# Reworking a minibinder against a Burkholderiales S9 family peptidase

The target was an S9 family peptidase from Burkholderiales, possibly just one domain of it: MVFSSPAGAQERVQRSFPADALRGALLVTDPPDVQLNAKTARLAPGARIRGANNLLVLSASLAGQKLLVHYTRDGEGLLKDVWILRTDEAARFWPASAEEAARYRFDPAAQTWTR

The starting design was a 94-residue minibinder: QNESDDEILKKVIPQIKAIVKKLKEKEEPVSGQEAMDLAKKILDDNPALKEALKSKTFYFKFMSAASELNEEDGSGIAINLAQYLNYLVNKEDQ

Backbone model:
């Protein structure tokens, strides 16, 4: 079976972000060193960065880029998972801090935050 | 002739602070689309900001100022607006 990729737009599948993911401004400075919301941060060993198409992207290929992302942290506070957002994902509410997230309930199936 | 980084910040940060104050009064979360619409208005009202955000040096100053404001406030709104401002400027560069 041969798949042909359609040129142009294709239907976007909703990604399932984990409940502990936060929205952030990521600047990939000198991987594994990054800036998260203009504060120094670091990618975990084996950190996974996914592009808008949900495929893995090498951190070195993102050097110098300013990205809007969702991210998670590991137990040491290093960035473990990072998703580069599509425009439709960016248009939805997502908490940017743990304090903000604590004011809402997360529905993982709907990918929504409600009071 | 471009405004200095500090002059731009002195104009824009109070605008963001005022928006944060107004939006904190809301019961519901600010949607990503609402935040983007507000960010577009900020860029329209401050054309020097749009050009300055292309600079790495200004980006760091701006995001640091927004993060500091967000730490004082605690709502997440200030850093969200700053994220959308940066996102919109980078989107236009493509």
């Amino acid at each position: 079976m041969v798949f042909s990729s359609p040129a142009g737009a294709q239907e976007r599948v909703q990604r399932s972000f984990p409940a502990d993911a936060l929205r952030g401004a990521l600047l990939v400075t000198d991987p594994p060193d990054v800036q998260l919301n203009a504060k120094t941060a670091r990618l975990a060993p084996g950190a996974r960065i996914r592009g808008a198409n949900n495929l893995l992207v090498l951190s070195a290929s993102l050097a110098g880029q300013k990205l809007l992302v969702h991210y998670t942290r590991d137990g040491e506070g290093l960035l473990k998972d990072v998703w580069i957002l599509r425009t439709d994902e960016a248009a939805r509410f997502w908490p940017a801090s743990a304090e903000e997230a604590a004011r809402y309930r997360f529905d993982p199936a709907a990918q929504t935050w409600t009071r | 002739q471009n405004e200095s980084d500090d002059e731009i910040l002195k104009k824009v940060i109070p605008q963001i602070k005022a928006i944060v104050k107004k939006l904190k009064e809301k019961e519901e979360p600010v949607s990503g689309q609402e935040a983007m619409d507000l960010a577009k208005k900020i860029l329209d009202d401050n054309p020097a900001l749009k050009e300055a955000l292309k600079s790495k040096t200004f980006y760091f100053k701006f995001m640091s100022a927004a993060s500091e404001l967000n730490e004082e406030d605690g709502s997440g709104i200030a850093i969200n607006l700053a994220q959308y401002l940066n996102y919109l400027v980078n989107k236009e560069d493509q």

All structures and binding outcomes here are computer predictions, not measurements.

## K54F + Y59W + M63W

K54F + Y59W + M63W was predicted to be unfavorable for binding. In the starting template, Tyr59 in helix 4 lay against the target's Leu27 and Lys66, Met63 met its Ala38, and Lys54 grazed its Lys66. The variant could not be placed reliably, perhaps because the added aromatic bulk crowded this face.

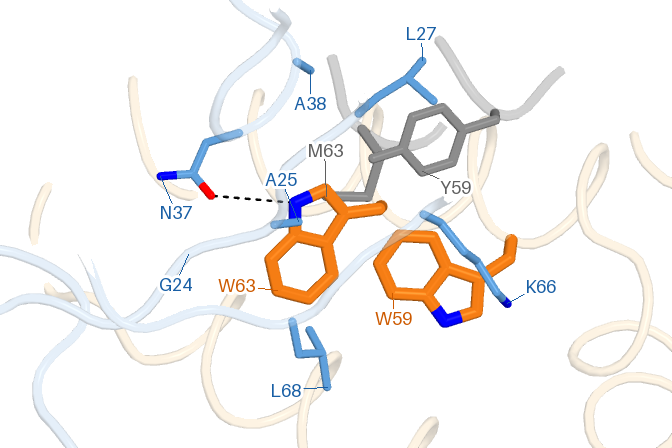
Y59W and M63W near the target's Leu27, Ala38 and Lys66, with old side chains gray, new ones orange and target residues blue. Dashes in these pictures mark polar contacts in a single prediction; only those that persist from model to model count as bonds in the text.

## Y59Q + S64M + N86E

I'd call Y59Q + S64M + N86E a predicted loser, and it had no trustworthy binding pose. Ser64 and Asn86 had only brushed the target's Ala38 and Lys66, respectively. That makes the loss of the binder's Tyr59 ring the natural suspect, though it was not tested alone.

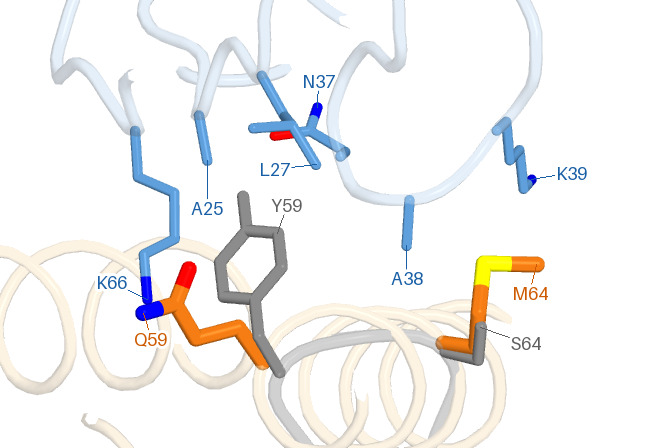
Y59Q and S64M, overlaid on the template's pose, near the target's Leu27, Ala38 and Lys66.

## K56E + Y59M

The model said K56E + Y59M weakened the interface, leaving the binder's position uncertain. Lys56 had hardly reached the target's Leu27. Methionine kept position 59 hydrophobic, but a flexible chain may be a poor stand-in for a flat ring against the target's Leu27 and Lys66.

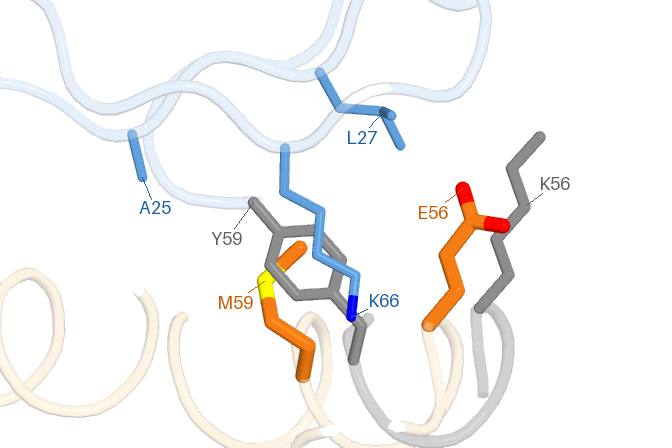
K56E and Y59M beside the target's Ala25, Leu27 and Lys66.

## M63L + N86K

With M63L + N86K, the expected result was a loss of binding, and no dependable pose emerged. Branched leucine may not fit against the target's Ala38 as methionine did. Alternatively, lysine at binder position 86 may have been repelled by the target's Lys66.

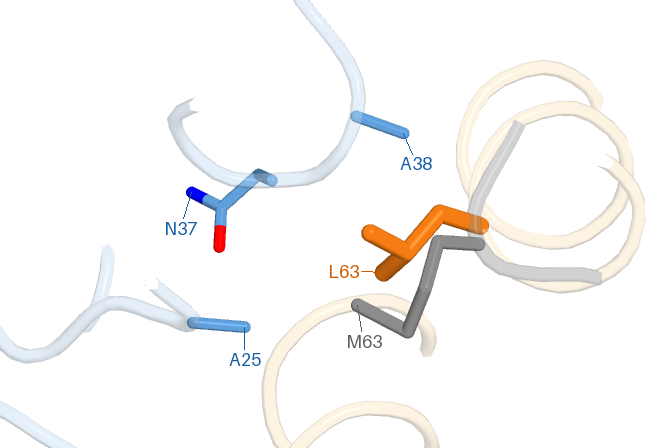
M63L, overlaid on the template's pose, near the target's Ala25, Asn37 and Ala38.

## G32W + S64M + I79W

Following G32W + S64M + I79W, the modelled complex showed impaired binding and no settled arrangement. Gly32 in helix 2 had formed a backbone-to-backbone hydrogen bond with the target's Ala91, an approach that may leave little room for a side chain. Larger residues also replaced Ile79, against the target's Asn37, and Ser64, by its Ala38, so crowding was possible there too.

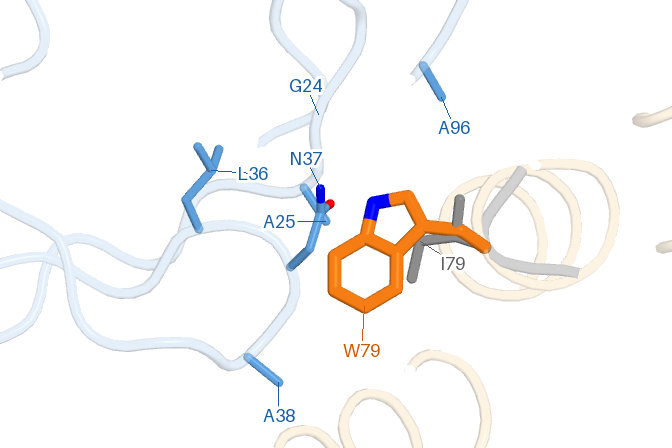
I79W, overlaid on the template's pose, near the target's Asn37, Ala38 and Ala96.

## P29A + L53N

Under P29A + L53N, the target was predicted to be held more weakly, with no clear pose. The binder's loop residue Pro29 had rested against the target's Phe93 and Tyr104, and alanine offers less surface to such rings. Leu53 had bonded to the target's Lys66 through its backbone, so any harm from asparagine was probably indirect.

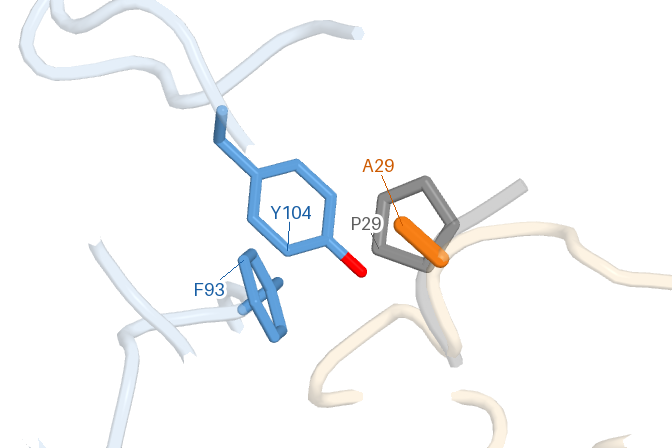
P29A beside the target's Phe93 and Tyr104.

## K56F + F60V

K56F + F60V came out roughly neutral for predicted binding. The new Phe56 settled against the target's Leu27, while Val60 gave up the old ring's packing with the target's Leu27 and Gln35, only skimming its Gln35 and Ala38. Gain and loss may have cancelled. The starting design remained the template.

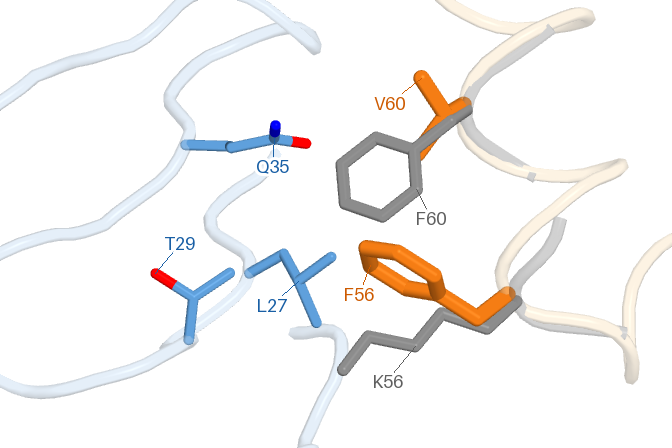
K56F and F60V near the target's Leu27, Thr29 and Gln35.

## Y59R + Q83L

I'd count Y59R + Q83L as a predicted loss, with no reliable pose. Arginine put a positive charge where the binder's tyrosine had met the target's Leu27 and Lys66. Gln83 in helix 5 had covered the target's Gly24, Ala25 and Leu68 and hydrogen-bonded to its Asn37, a bond leucine cannot make. Either substitution could have been responsible.

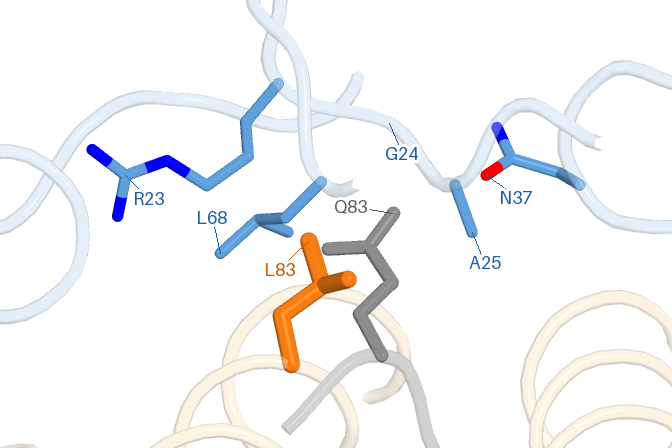
Q83L among the target's Gly24, Ala25, Asn37 and Leu68.

## F60Y + S75N + Q83N

According to the model, F60Y + S75N + Q83N strengthened the interface. Tyr60 kept contact with the target's Gln35 and traded its Leu27 for Ala38. Asn75 hydrogen-bonded to the target's Arg103, which Ser75 had reached through its backbone. The shorter Asn83 retained the target's Ala25 and the bond to Asn37, but let go of Gly24 and Leu68.

These contacts do not single out a cause. All three substitutions entered the template.

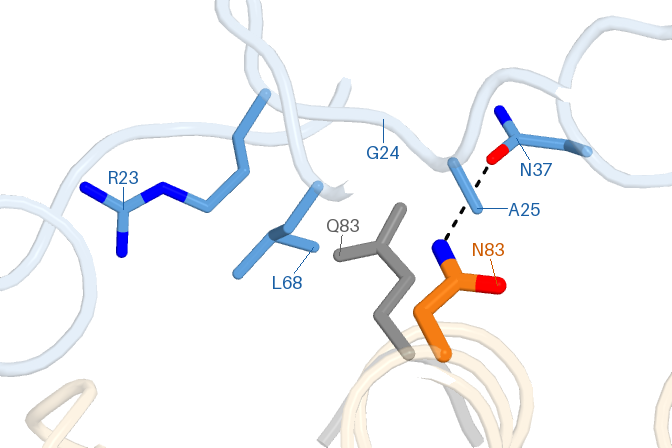
Q83N near the target's Gly24, Ala25, Asn37 and Leu68.

## N90K + K91N

Taking on N90K + K91N brought a large predicted loss of binding. Lys90 still touched the target's Lys66 but lacked Asn90's hydrogen bond to that residue's backbone, and it brought like charges together. Asn91 lost the bond Lys91 had made to the target's Thr87. Further away, the binder's Asn83 gained contact with the target's Gly24 but released its Asn37. Repulsion and lost bonds plausibly added up.

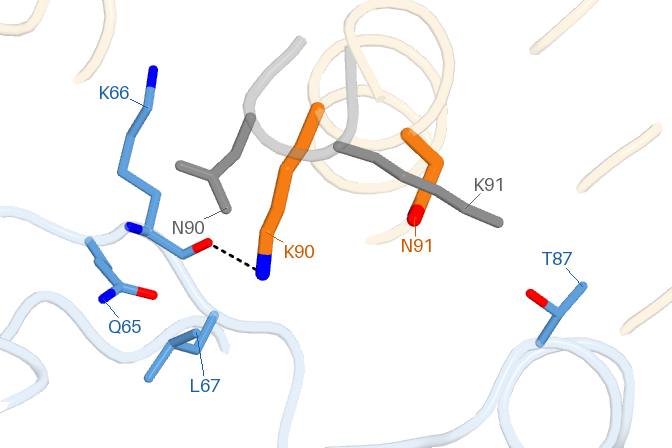
N90K and K91N near the target's Gln65, Lys66 and Thr87.

## S31Y + M36K

After S31Y + M36K, modelled binding was severely impaired and the binder had no convincing placement. Met36 had lain over the target's Ala90 and Ala91, small nonpolar residues that offer a charged lysine little. Tyrosine also added bulk where the binder's Ser31 had just skirted the target's Ala91 and Phe93.

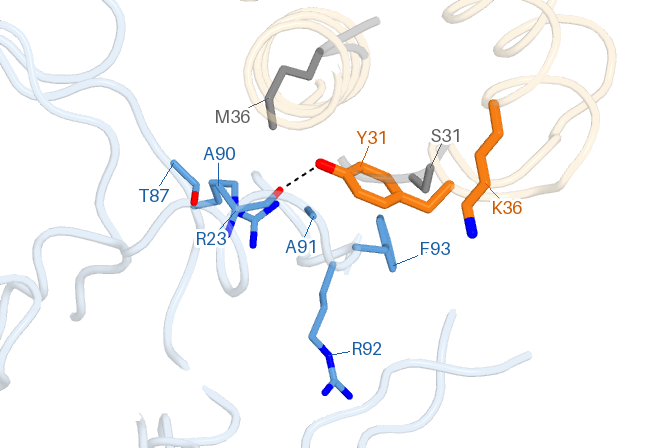
S31Y and M36K around the target's Ala90, Ala91 and Phe93.

## E27A + Y84E

With E27A + Y84E, the predicted grip on the target was far weaker, and the pose was unresolved. Glu27 had made only glancing contact with the target's Arg115. Tyr84, however, had hydrogen-bonded to the target's Arg23 and Ala90 backbone while leaning on its Leu68 and Ala90. Glutamate might pair with arginine, but it probably could not replace that mix of ring packing and bonding.

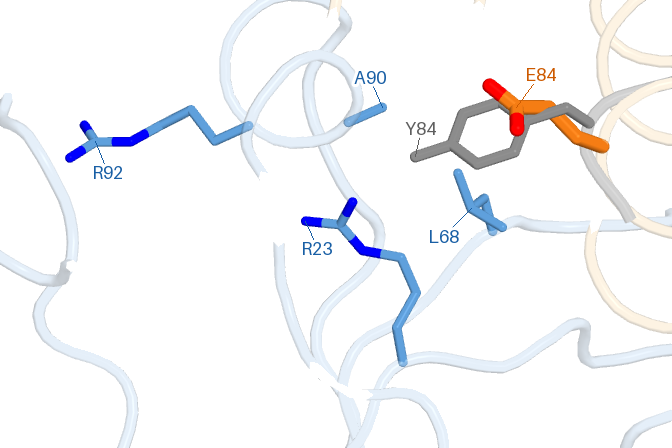
Y84E, overlaid on the template's pose, near the target's Arg23, Leu68 and Ala90.

## S67E + N90D

S67E + N90D was computed to be favorable for binding. Ser67 had no steady partner, whereas Glu67 formed a salt bridge with the target's Lys39. Asp90 lost the asparagine's hydrogen bond and only lightly touched the target's Gln65 and Lys66, while the binder's Asn86 moved against that lysine. Acids near these lysines seem a sensible match, though neither was tested separately. Both were carried forward.

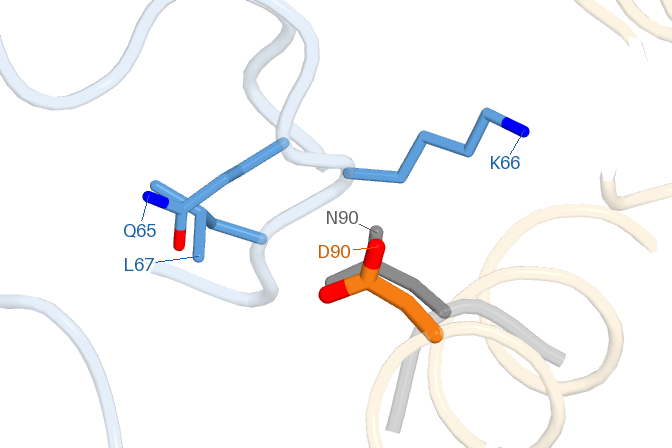
N90D beside the target's Gln65, Lys66 and Leu67.

## N83M + Y87F + D90A

I'd rate N83M + Y87F + D90A a step back in predicted binding. Met83 spread across the target's Arg23, Gly24, Ala25 and Leu68 but gave up the bond to its Asn37. Phe87 kept ring packing but lacked the hydroxyl that had bonded to the target's Thr87. Ala90 removed a negative charge near the target's Lys66, and the binder's Asn86 lost its packing there. The polar losses may have outweighed the added surface.

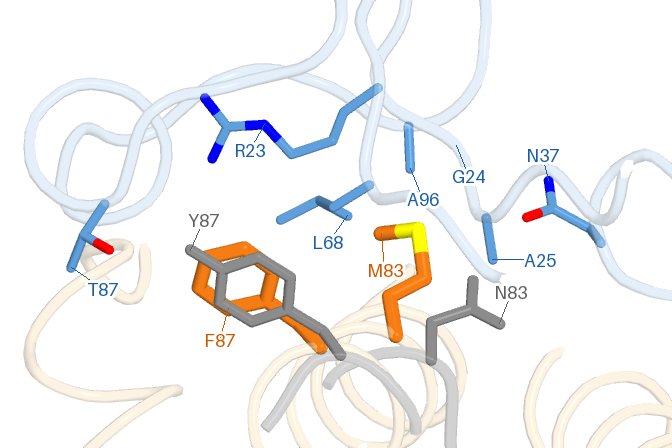
N83M and Y87F near the target's Arg23, Gly24, Leu68 and Thr87.

## N80H + N83M

The model indicated that N80H + N83M strengthened the interface. Asn80 had made no lasting contact, but His80 lay against the target's Phe93 and Glu100 and hydrogen-bonded to the glutamate, using both the flat face and the polar edge of its ring. Met83 exchanged the target's Ala25 and Asn37 for its Arg23, Gly24 and Leu68. Among other shifts, the binder's Asn86 now hydrogen-bonded to the target's Lys66.

The pair joined the template. Since N83M also appeared in the preceding variant, its effect may depend on its companions, or His80 may have supplied the gain.

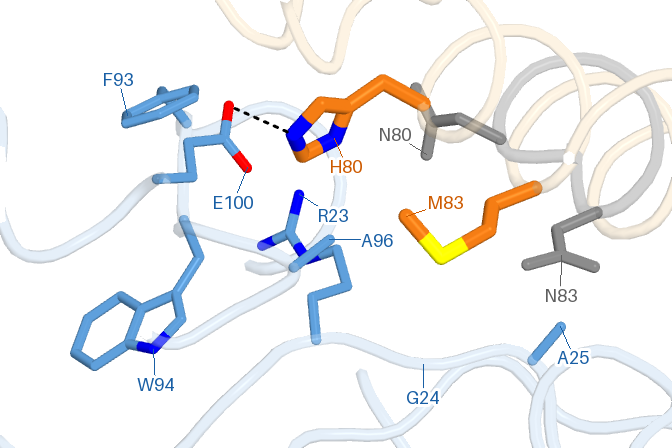
N80H and N83M near the target's Arg23, Gly24, Phe93 and Glu100.

## M36I + D73T

M36I + D73T gave essentially no change in expected binding. Ile36 kept contact with the target's Ala91 but not its Ala90, and binder position 73 had no steady contact before or after. Elsewhere, Lys56 met the target's Gly64 and Lys91 bonded to its Thr87. Another hydrophobic residue thus seemed tolerable at position 36, but the template stayed as it was.

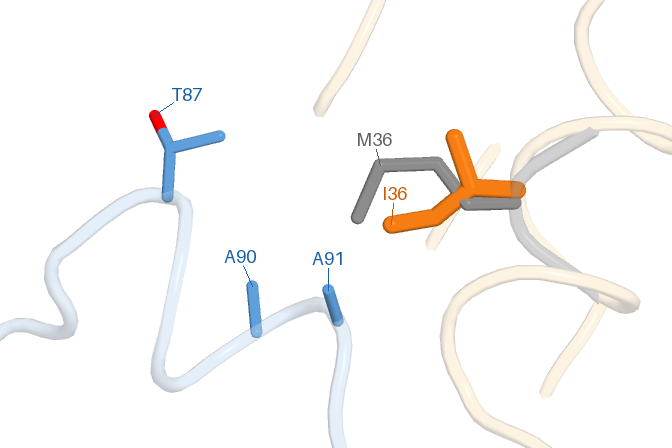
M36I near the target's Thr87, Ala90 and Ala91.

## A35Q + D93N

Following A35Q + D93N, the complex showed improved predicted binding. The binder's new Gln35 just reached the target's Phe93, where alanine had no steady contact, and the binder's Gln33 regained packing against the target's Ala91. Binder position 93 stayed out of steady contact. Such small changes do not really explain the gain. Both substitutions were kept.

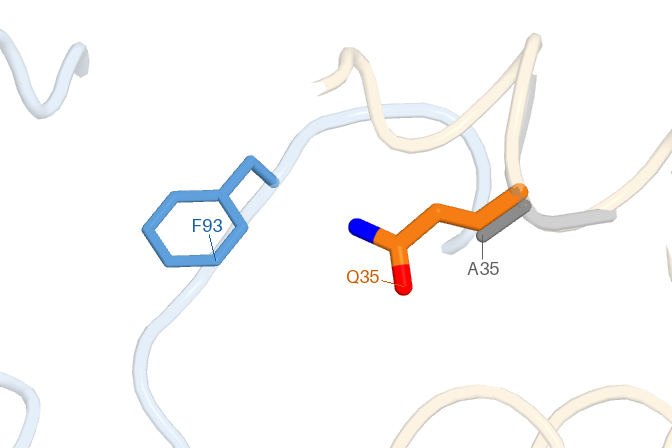
The binder's A35Q beside the target's Phe93.

## E27D + G32M + H80I

Under E27D + G32M + H80I, the target was expected to be held much more weakly, and no credible pose remained. His80 had nestled among the target's Phe93, Pro95, Ala96 and Glu100, and isoleucine could not reproduce its hydrogen bond. Methionine, like tryptophan earlier, may have obstructed the binder's approach to the target's Ala91. Aspartate shortened a side chain that had scarcely reached the target's Arg115. The contributions could not be separated.

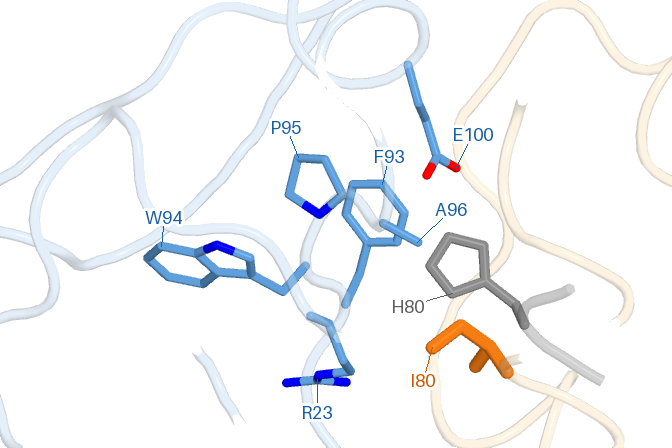
H80I among the target's Phe93, Pro95, Ala96 and Glu100.

## The resulting design

The best design carried A35Q + F60Y + S67E + S75N + N80H + Q83M + N90D + D93N. Its predicted binding was far better than the starting design's, with a confidently modelled interface.

Its sequence was: QNESDDEILKKVIPQIKAIVKKLKEKEEPVSGQEQMDLAKKILDDNPALKEALKSKTFYYKFMSAAEELNEEDGNGIAIHLAMYLNYLVDKENQ

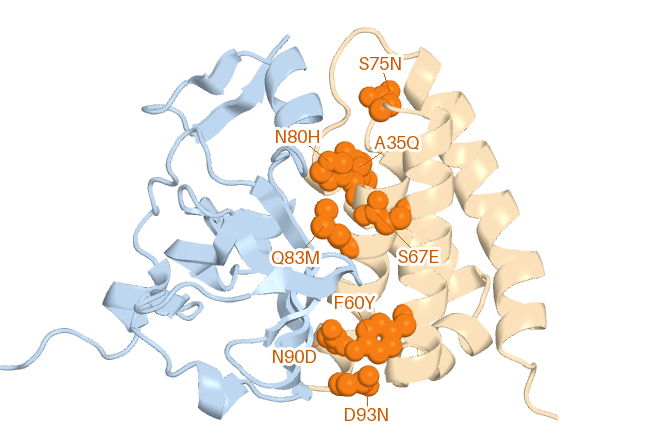
The whole final complex, with the target pale blue, the binder pale orange and side chains that differ from the start as orange spheres.

## What this target wants from a binder

Substitutions always came in groups, so these preferences are inferences. In helix 4, the predictions favored Tyr59 against the target's Leu27 and Lys66, a ring at 60 against its Leu27 and Gln35, and Met63 over its Asn37 and Ala38. They also favored acids facing the target's lysines: in the final model, Glu67 formed a salt bridge with Lys39, and Asp90 with Lys66.

In helix 5, the predictions favored rings that also hydrogen-bond: His80 to the target's Glu100, Tyr84 to its Arg23 and Ala90 backbone, and Tyr87 to its Thr87. Position 83 accommodated either an amide bonding to the target's Asn37 or methionine reaching its Arg23, Gly24 and Leu68.

Around helix 2, the preferred residues were Pro29 against the target's Tyr104, glycine at 32 and a hydrophobic side chain at 36 over its Ala91. Binder backbone bonds completed the modelled interface, from positions 32 and 33 to the target's Ala91, from 53 to its Lys66, and from 74 and 75 to its Arg103.

The predictions argued against bulk at binder position 32, lysine at 36, positive charge near the target's Lys66, replacing Tyr59 or Met63, and removing the hydrogen-bonding groups at 80, 84 and 87.